The binder covers a largely hydrophobic patch on Gp182, where a strand runs beside helices and the protein's C-terminal tail. It is a nanobody of 125 residues, numbered sequentially along the chain, as is the target. All structures and binding effects here are computed, not measured, and may be mistaken.

Target sequence: MSSEETTGMKEIALTVLGHTNFNYSYHGSLDSYVISDPDSGKIILAVARERVLDIEKDIRARRYHFEL

Starting nanobody: QVQLVESGGGVVQTGDSLMLSCTVSGHTFSTLNMGWFRQTPRKQREFVAAIDSNGALIIYGNSVKGRFTVSRDNAKNMVYLRMNSLKPEDTAVYFCAVDRLRGLLTTTAGLYGYWGQGTQVTVSS

Co-folded model of the target and the binder:
């Protein structure tokens, strides 16, 4: 992961999951950057490689939101 | 507001195939990420599969990978779960759910905002 993509994934983790203490990796089978549980290795969240920087931009501009 | 209706559950034999459908209304379906989860009485909801709004990103749970296929038809507002090589341990209530994380796909049930009522799948040995 590039330095910019690592920063973007941490911003996503903080916004969506409330903290950044996760494993961050690229998964070729998913063509995605993946946030996984450091203890179990299970995937928690995946972001398509091409979308990471766009989502980070939306978060920084306060344009990203979701409904639960 | 968003409503989800699962269908296609039933009683089948070990080794059979079954396809579940979920119809989604009350929102623009093409913007929604969709998940399938399953529940047995003694366990927490287990992640089964998820598919993003355009079908480009798909995640499977480890216990179903290679046997189950998730797909969607945005023209019909439907998401599907094709279940092949069914086993008794696949017996559960299956739920579809809406995840509205733009560009994000999650395996975490708590991040899904709207849920169907569920459809029972029973696999006899």
């Amino acid at each position: 992961m590039s330095s910019e993509e690592t920063t973007g994934m941490k911003e996503i983790a903080l916004t969506v999951l409330g903290h950044t203490n996760f494993n961050y990796s690229y998964h070729g089978s998913l063509d995605s950057y993946v946030i996984s549980d450091p203890d179990s290795g299970k995937i928690i969240l995946a972001v398509a490689r091409e979308r990471v920087l766009d989502i980070e931009k939306d978060i920084r501009a306060r344009r990203y939101h979701f409904e639960l | 507001q968003v409503q989800l209706v699962e269908s296609g559950g039933g009683v089948v034999q070990t080794g059979d195939s079954l396809m579940l459908s979920c119809t989604v209304s009350g929102h623009t379906f093409s913007t929604l990420n969709m998940g399938w989860f399953r529940q047995t009485p003694r366990k927490q909801r287990e992640f089964v599969a998820a598919i993003d709004s355009n079908g480009a990103l798909i995640i499977y749970g480890n216990s179903v990978k290679g046997r189950f296929t998730v797909s969607r038809d945005n023209a019909k507002n439907m998401v599907y779960l094709r279940m092949n090589s069914l086993k008794p341990e696949d017996t559960a209530v299956y739920f579809c759910a809406v995840d509205r994380l733009r560009g994000l796909l999650t395996t975490t049930a708590g991040l899904y905002g709207y849920w169907g009522q569920g459809t029972q799948v029973t696999v006899s040995s």

At the start, CDR3 does most of the work. Its Leu105, Thr106 and Thr107 hydrogen-bond to the target's backbone at Ile43, Ile44 and Ala46. Binder Leu101 packs against target Val16 and Phe66, and Leu104 against target Ile12, Leu45 and Val47. Binder Arg100 and Arg102 form salt bridges with target Glu67 and Asp58, respectively. Each variant is built on the current lead, the best design so far, and every swap is in the binder.

## Variant 1

The predicted outcome of L105E with L111A, both in CDR3, is a large loss of binding. No reliable pose emerges. Leu105 bonds to target Ala46 through its backbone, which glutamate could also do, so the trouble may be charge beside a hydrophobic strand, or losing Leu111's light contact with target Val16, Leu17 and Leu68.

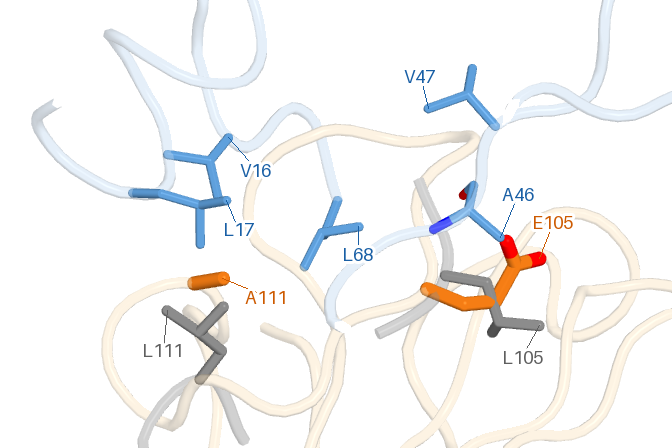
L105E and L111A near target Val16, Leu17, Ala46 and Leu68, with old side chains gray, new ones orange and target residues blue. The close-ups each come from a single predicted structure, whose polar contacts are dashed; the description keeps to bonds found in a majority of the models.

## Variant 2

The Y112S and G113R variant seems, by prediction, to bind less strongly than the current lead. Both CDR3 positions originally graze target Leu68. Arg113 gains a salt bridge to target Glu67 and a hydrogen bond to Leu68's backbone, while Ser112 loses touch. Exposed polar contacts may be too little to offset removing an aromatic ring.

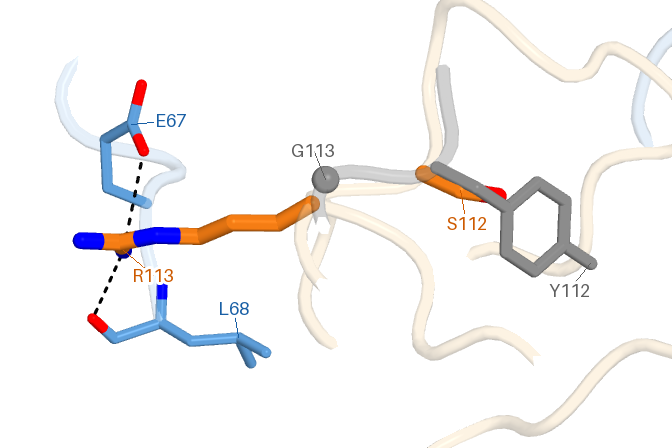
G113R and Y112S with target Glu67 and Leu68.

## Variant 3

The binder bearing L101V and T108F is expected to stick worse than the current lead, and its pose is uncertain. Valine shortens the side chain resting on target Val16 and Phe66, while phenylalanine adds bulk where threonine just reaches target Ile44. Either could be responsible.

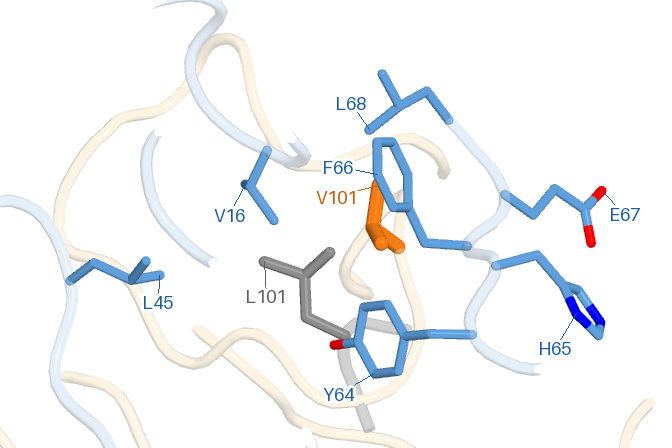
L101V, overlaid on the earlier pose, with target Val16, Tyr64 and Phe66.

## Variant 4

Together, R100S, G103D and L105G are predicted to be highly unfavorable, leaving no dependable pose. Serine cannot keep the salt bridge to target Glu67. Aspartate puts charge where Gly103 skims target Val47 and Ile55, and glycine may loosen the backbone paired with target Ala46.

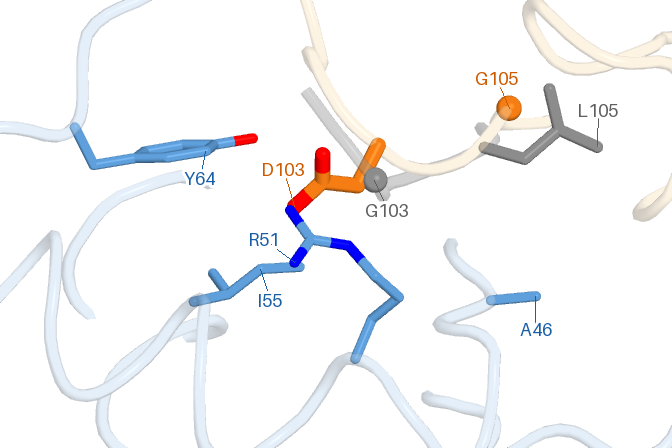
G103D and L105G, overlaid on the earlier pose, with target Ala46, Arg51 and Ile55.

## Variant 5

Introducing G103S and L111I is expected to lower binding sharply. Modest as the swaps look, the model cannot settle on a pose. The original residues touch the target only lightly, so the loop may depend on glycine's flexibility or leucine's particular shape.

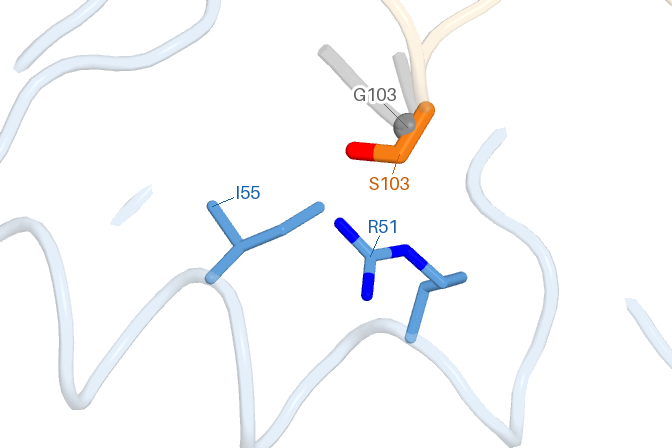
G103S beside target Arg51 and Ile55.

## Variant 6

For L101I with L105R, the computed outcome is a large loss, without a trustworthy pose. Isoleucine keeps hydrophobic character for target Val16 and Phe66, whereas arginine brings a long, charged side chain to the pairing with target Ala46. The latter is the more drastic change, though neither is tested alone.

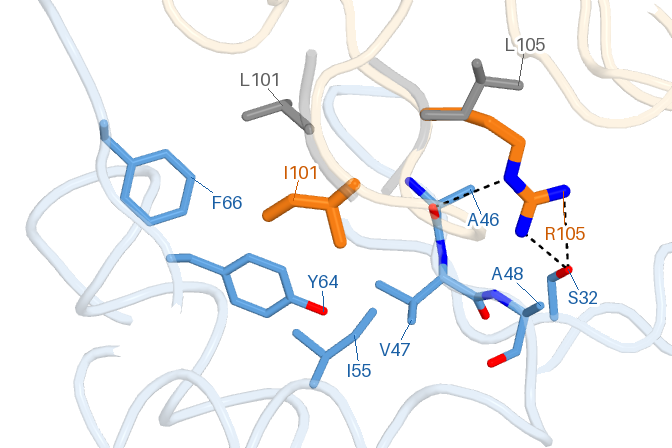
L101I and L105R among target Ala46, Val47, Tyr64 and Phe66.

## Variant 7

In the model, the I58T and T108V variant appears to bind more strongly, and it becomes the current lead. Position 58 in CDR2 still only brushes target Leu30, and position 108 target Ile44, so direct contacts explain little. Elsewhere, binder Leu57 gains packing on target Leu30 and Arg102 bonds to target Arg63's backbone, while Leu104 leaves target Leu45. The loops may simply sit better.

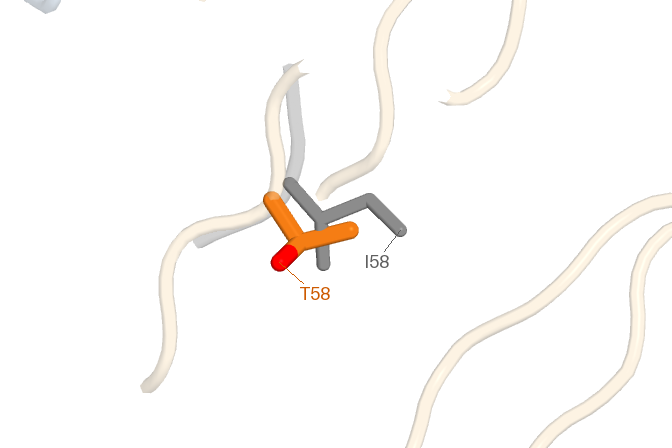
I58T, with no target residue near enough to show.

## Variant 8

With L57H and T107N, the binder is predicted to stick far worse than the current lead, and no convincing pose forms. Histidine is a polar substitute for a leucine lying on target Leu30 and Ala46. Asparagine lacks the branched shape with which Thr107 both packs on target Ile43 and bonds to its backbone.

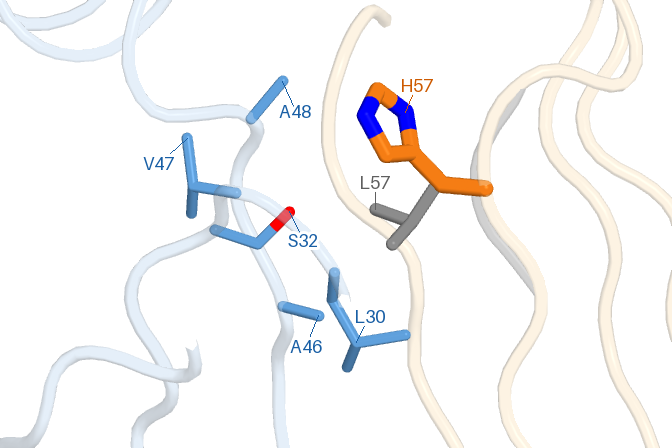
L57H, overlaid on the earlier pose, with target Leu30, Ser32 and Ala46.

## Variant 9

N54D with R102P is predicted to be highly favorable, and both swaps carry forward. In CDR2, Asp54 forms a salt bridge with target Arg51 where asparagine had no lasting contact. Pro102 gives up the bond to target Arg63, keeps the backbone bond and packing with Tyr64, and adds packing on His65. Binder Ile59 also settles on target Ala46. Charge pairing and a stiffer CDR3 could both contribute.

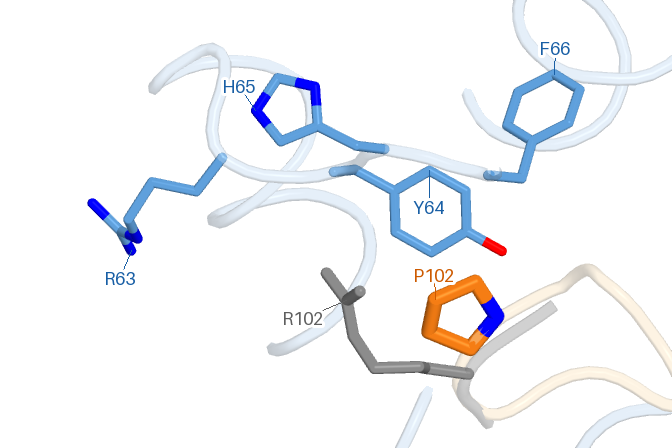
R102P beside target Arg63, Tyr64, His65 and Phe66.

## Variant 10

Introducing R100L, G103W and L104Y should, by prediction, weaken binding greatly. Leu100 loses arginine's hold on target Phe66, Glu67 and Leu68. Trp103 reaches target Thr15, Ile55, Ile59 and Arg62, and Tyr104 trades target Ile12, Val47 and Ile55 for Val16 and Leu45. The pose shifts, suggesting that the rings fit only by displacing the binder.

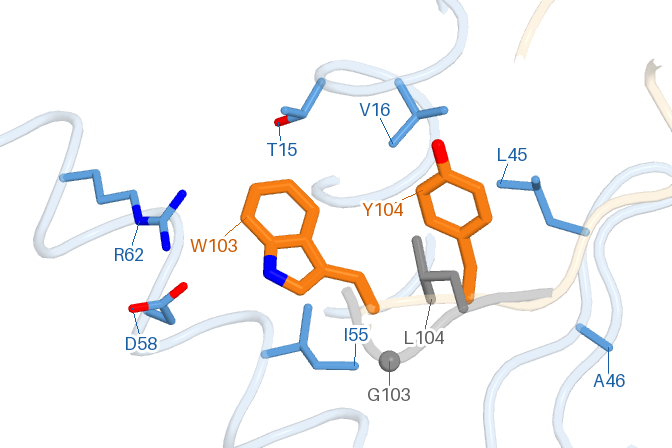
L104Y and G103W among target Thr15, Val16, Leu45, Ile55 and Arg62.

## Variant 11

The modelled outcome of R100L, L101Y and G113S is a steep drop in binding. Leu100 again loses the tail, and position 113 stays out of contact. Tyr101 leaves target Val16 and Phe66 for Ile55, Asp58 and Ile59, hydrogen-bonding to the aspartate. The binder moves and its CDR2 comes off target Ala46, which the new contacts apparently cannot repay.

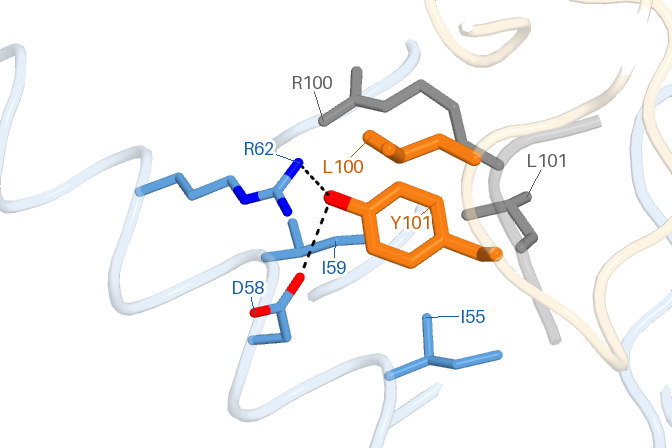
L101Y and R100L, with the earlier binder overlaid on the new pose, near target Ile55, Asp58 and Ile59.

## Variant 12

The I59L and G103P variant is computed to bind much less strongly than the current lead. Leu59 adds target Ile43 to its Ala46 contact, and Pro103 presses on target Arg51 and Ile55, which glycine only skims. However, Arg100 loses its bond to target Glu67 and Pro102 its packing on target Tyr64. Consecutive prolines may bend the loop away from the tail.

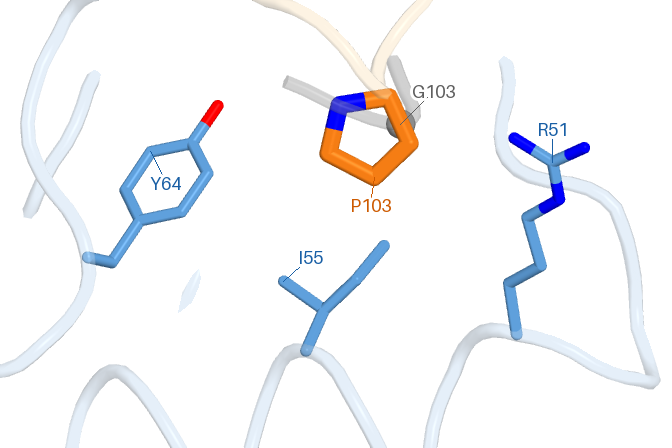
G103P with target Arg51, Ile55 and Tyr64.

## Variant 13

The binder bearing S53W, D99S and L101V is predicted to stick better, making it the current lead. Trp53 in CDR2 loses serine's faint contact with target Arg51, Ser99 just reaches target Leu68, and Val101 keeps target Val16 and Phe66. Binder Thr107 adds a bond to target Ile44, while Leu104 exchanges target Ile12 and Ile55 for Leu45. Removing negative charge near the acidic tail might help, but no swap is isolated. Valine's success here points to T108F, or the different background, in variant 3.

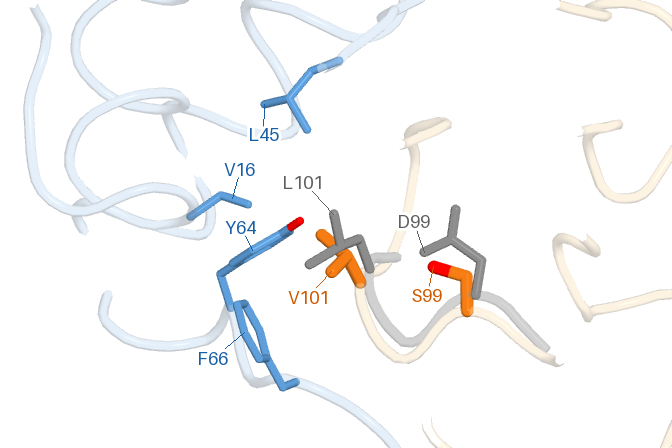
L101V and D99S with target Val16, Leu45, Tyr64 and Phe66.

## Variant 14

V108L with L111Y is strongly unfavorable for predicted binding. Leu108 packs more fully on target Ile44, and Tyr111 leaves target Phe66 to pack on Val16 and bond to its backbone. Meanwhile binder Val98, Arg100 and Pro102 lose contacts with target Glu67 and Leu68. The added bulk may pry CDR3 off the tail.

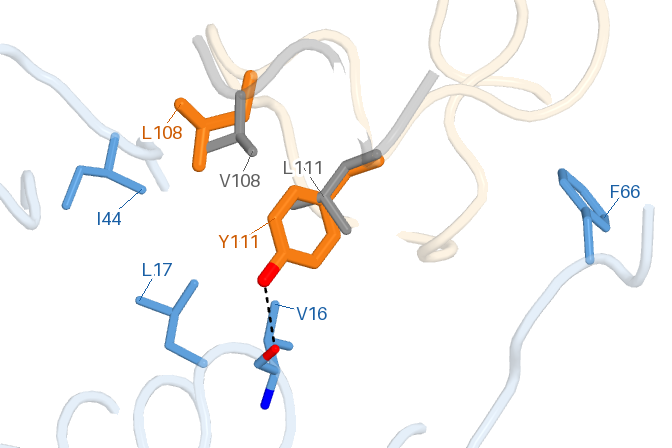
L111Y and V108L with target Val16, Leu17, Ile44 and Phe66.

## Variant 15

Introducing S99G, G103S and L104I is expected to reduce binding. Gly99 still grazes target Leu68, Ser103 hydrogen-bonds to target Arg51, and both Ser103 and Ile104 pack on target Ile55. Yet Arg100 and Pro102 lose contacts with target Glu67, and Leu111 with target Phe66. Gains on the helix again seem to cost the tail.

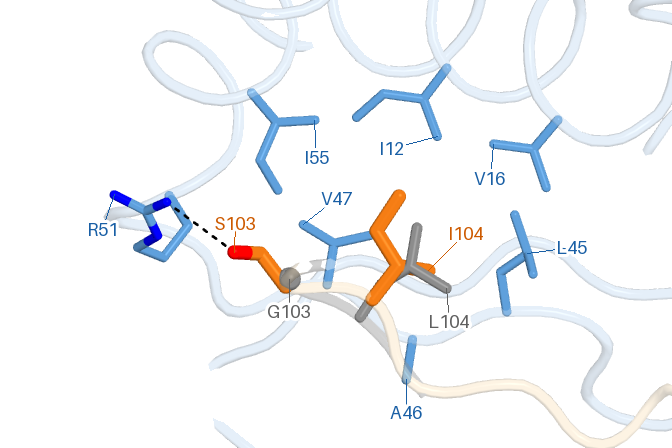
L104I and G103S with target Leu45, Val47, Arg51 and Ile55.

## Variant 16

The predicted result of R100E with P102M is a large loss, with no credible pose. Glutamate replaces an arginine that packs on target Phe66 and pairs backbones with Glu67, probably bringing like charges together. Methionine removes the rigid ring nestled against target Tyr64 through Glu67.

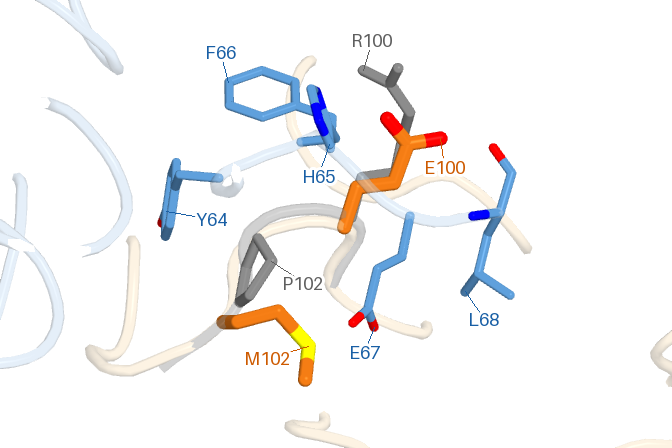
P102M and R100E, overlaid on the earlier pose, along target Tyr64 to Leu68.

## Variant 17

It appears from the prediction that the R100K and L104F variant binds far less strongly than the current lead. Lysine keeps the charge but only brushes the tail, losing the backbone bond to target Glu67. Phe104 retains target Leu45 and Val47 and adds Ile12, Val16 and Tyr64. Either arginine offers more than charge, or the larger ring lifts the loop.

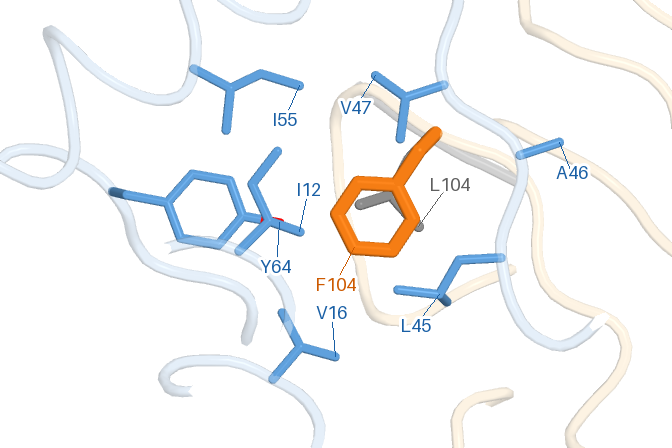
L104F among target Ile12, Val16, Leu45, Val47 and Tyr64.

## Variant 18

Carrying P102A and L105G, the binder is expected to stick far worse, and its placement is unresolved. Alanine offers less surface than proline to target Tyr64 through Glu67, and glycine frees the backbone paired with target Ala46. Both probably make CDR3 floppier.

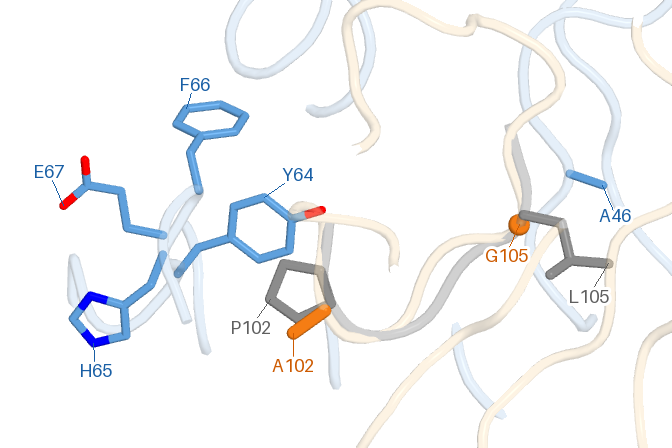
P102A and L105G with target Ala46 and Tyr64 through Glu67.

## The resulting design

Variant 13 is the best overall, combining S53W, N54D, I58T, D99S, L101V, R102P and T108V. Its modelled interface is confident, and it is predicted to bind far better than the starting nanobody.

Final sequence: QVQLVESGGGVVQTGDSLMLSCTVSGHTFSTLNMGWFRQTPRKQREFVAAIDWDGALTIYGNSVKGRFTVSRDNAKNMVYLRMNSLKPEDTAVYFCAVSRVPGLLTTVAGLYGYWGQGTQVTVSS

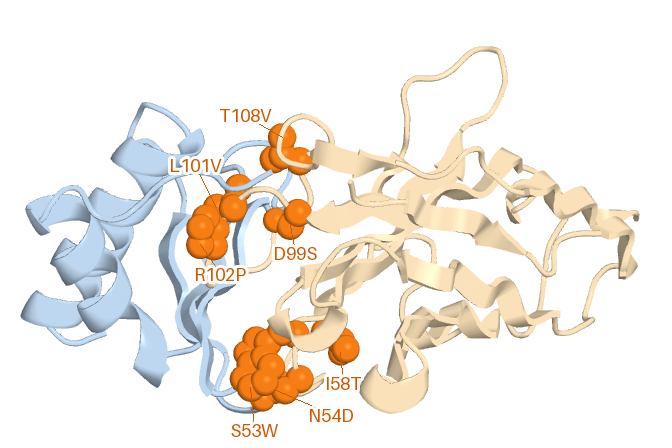
The whole final complex, with the target pale blue, the binder pale orange and the changed side chains as orange spheres.

## What this target wants

The predictions favor a CDR3 that holds the target's strand and tail at once. Binder Leu105, Thr106 and Thr107 supply hydrogen bonds to the backbone of target Ile43, Ile44 and Ala46. Along the tail, the favored residues are arginine at 100, pairing with target Glu67, proline at 102 against target Tyr64 through Glu67, and leucine at 111 on target Phe66. Binder His27, Val98 and Tyr114 cover target Leu68.

Moderate aliphatic side chains suit the hydrophobic surface: valine or leucine at 101 for target Val16 and Phe66, Leu104 for target Leu45 and Val47, and Leu57 and Ile59 around target Leu30 and Ala46. Asp54 arrives with the largest predicted gain, but its salt bridge is not among the final contacts, so its role is less certain.

The predictions argue against aromatic bulk at 101, 103, 104, 108 and 111, and against replacing Arg100, Gly103, Leu105 or Leu111. Because swaps always come in groups, these warnings rest on patterns and not on isolated tests. Above all, new contacts elsewhere do not appear to make up for a loosened grip on target Phe66, Glu67 and Leu68.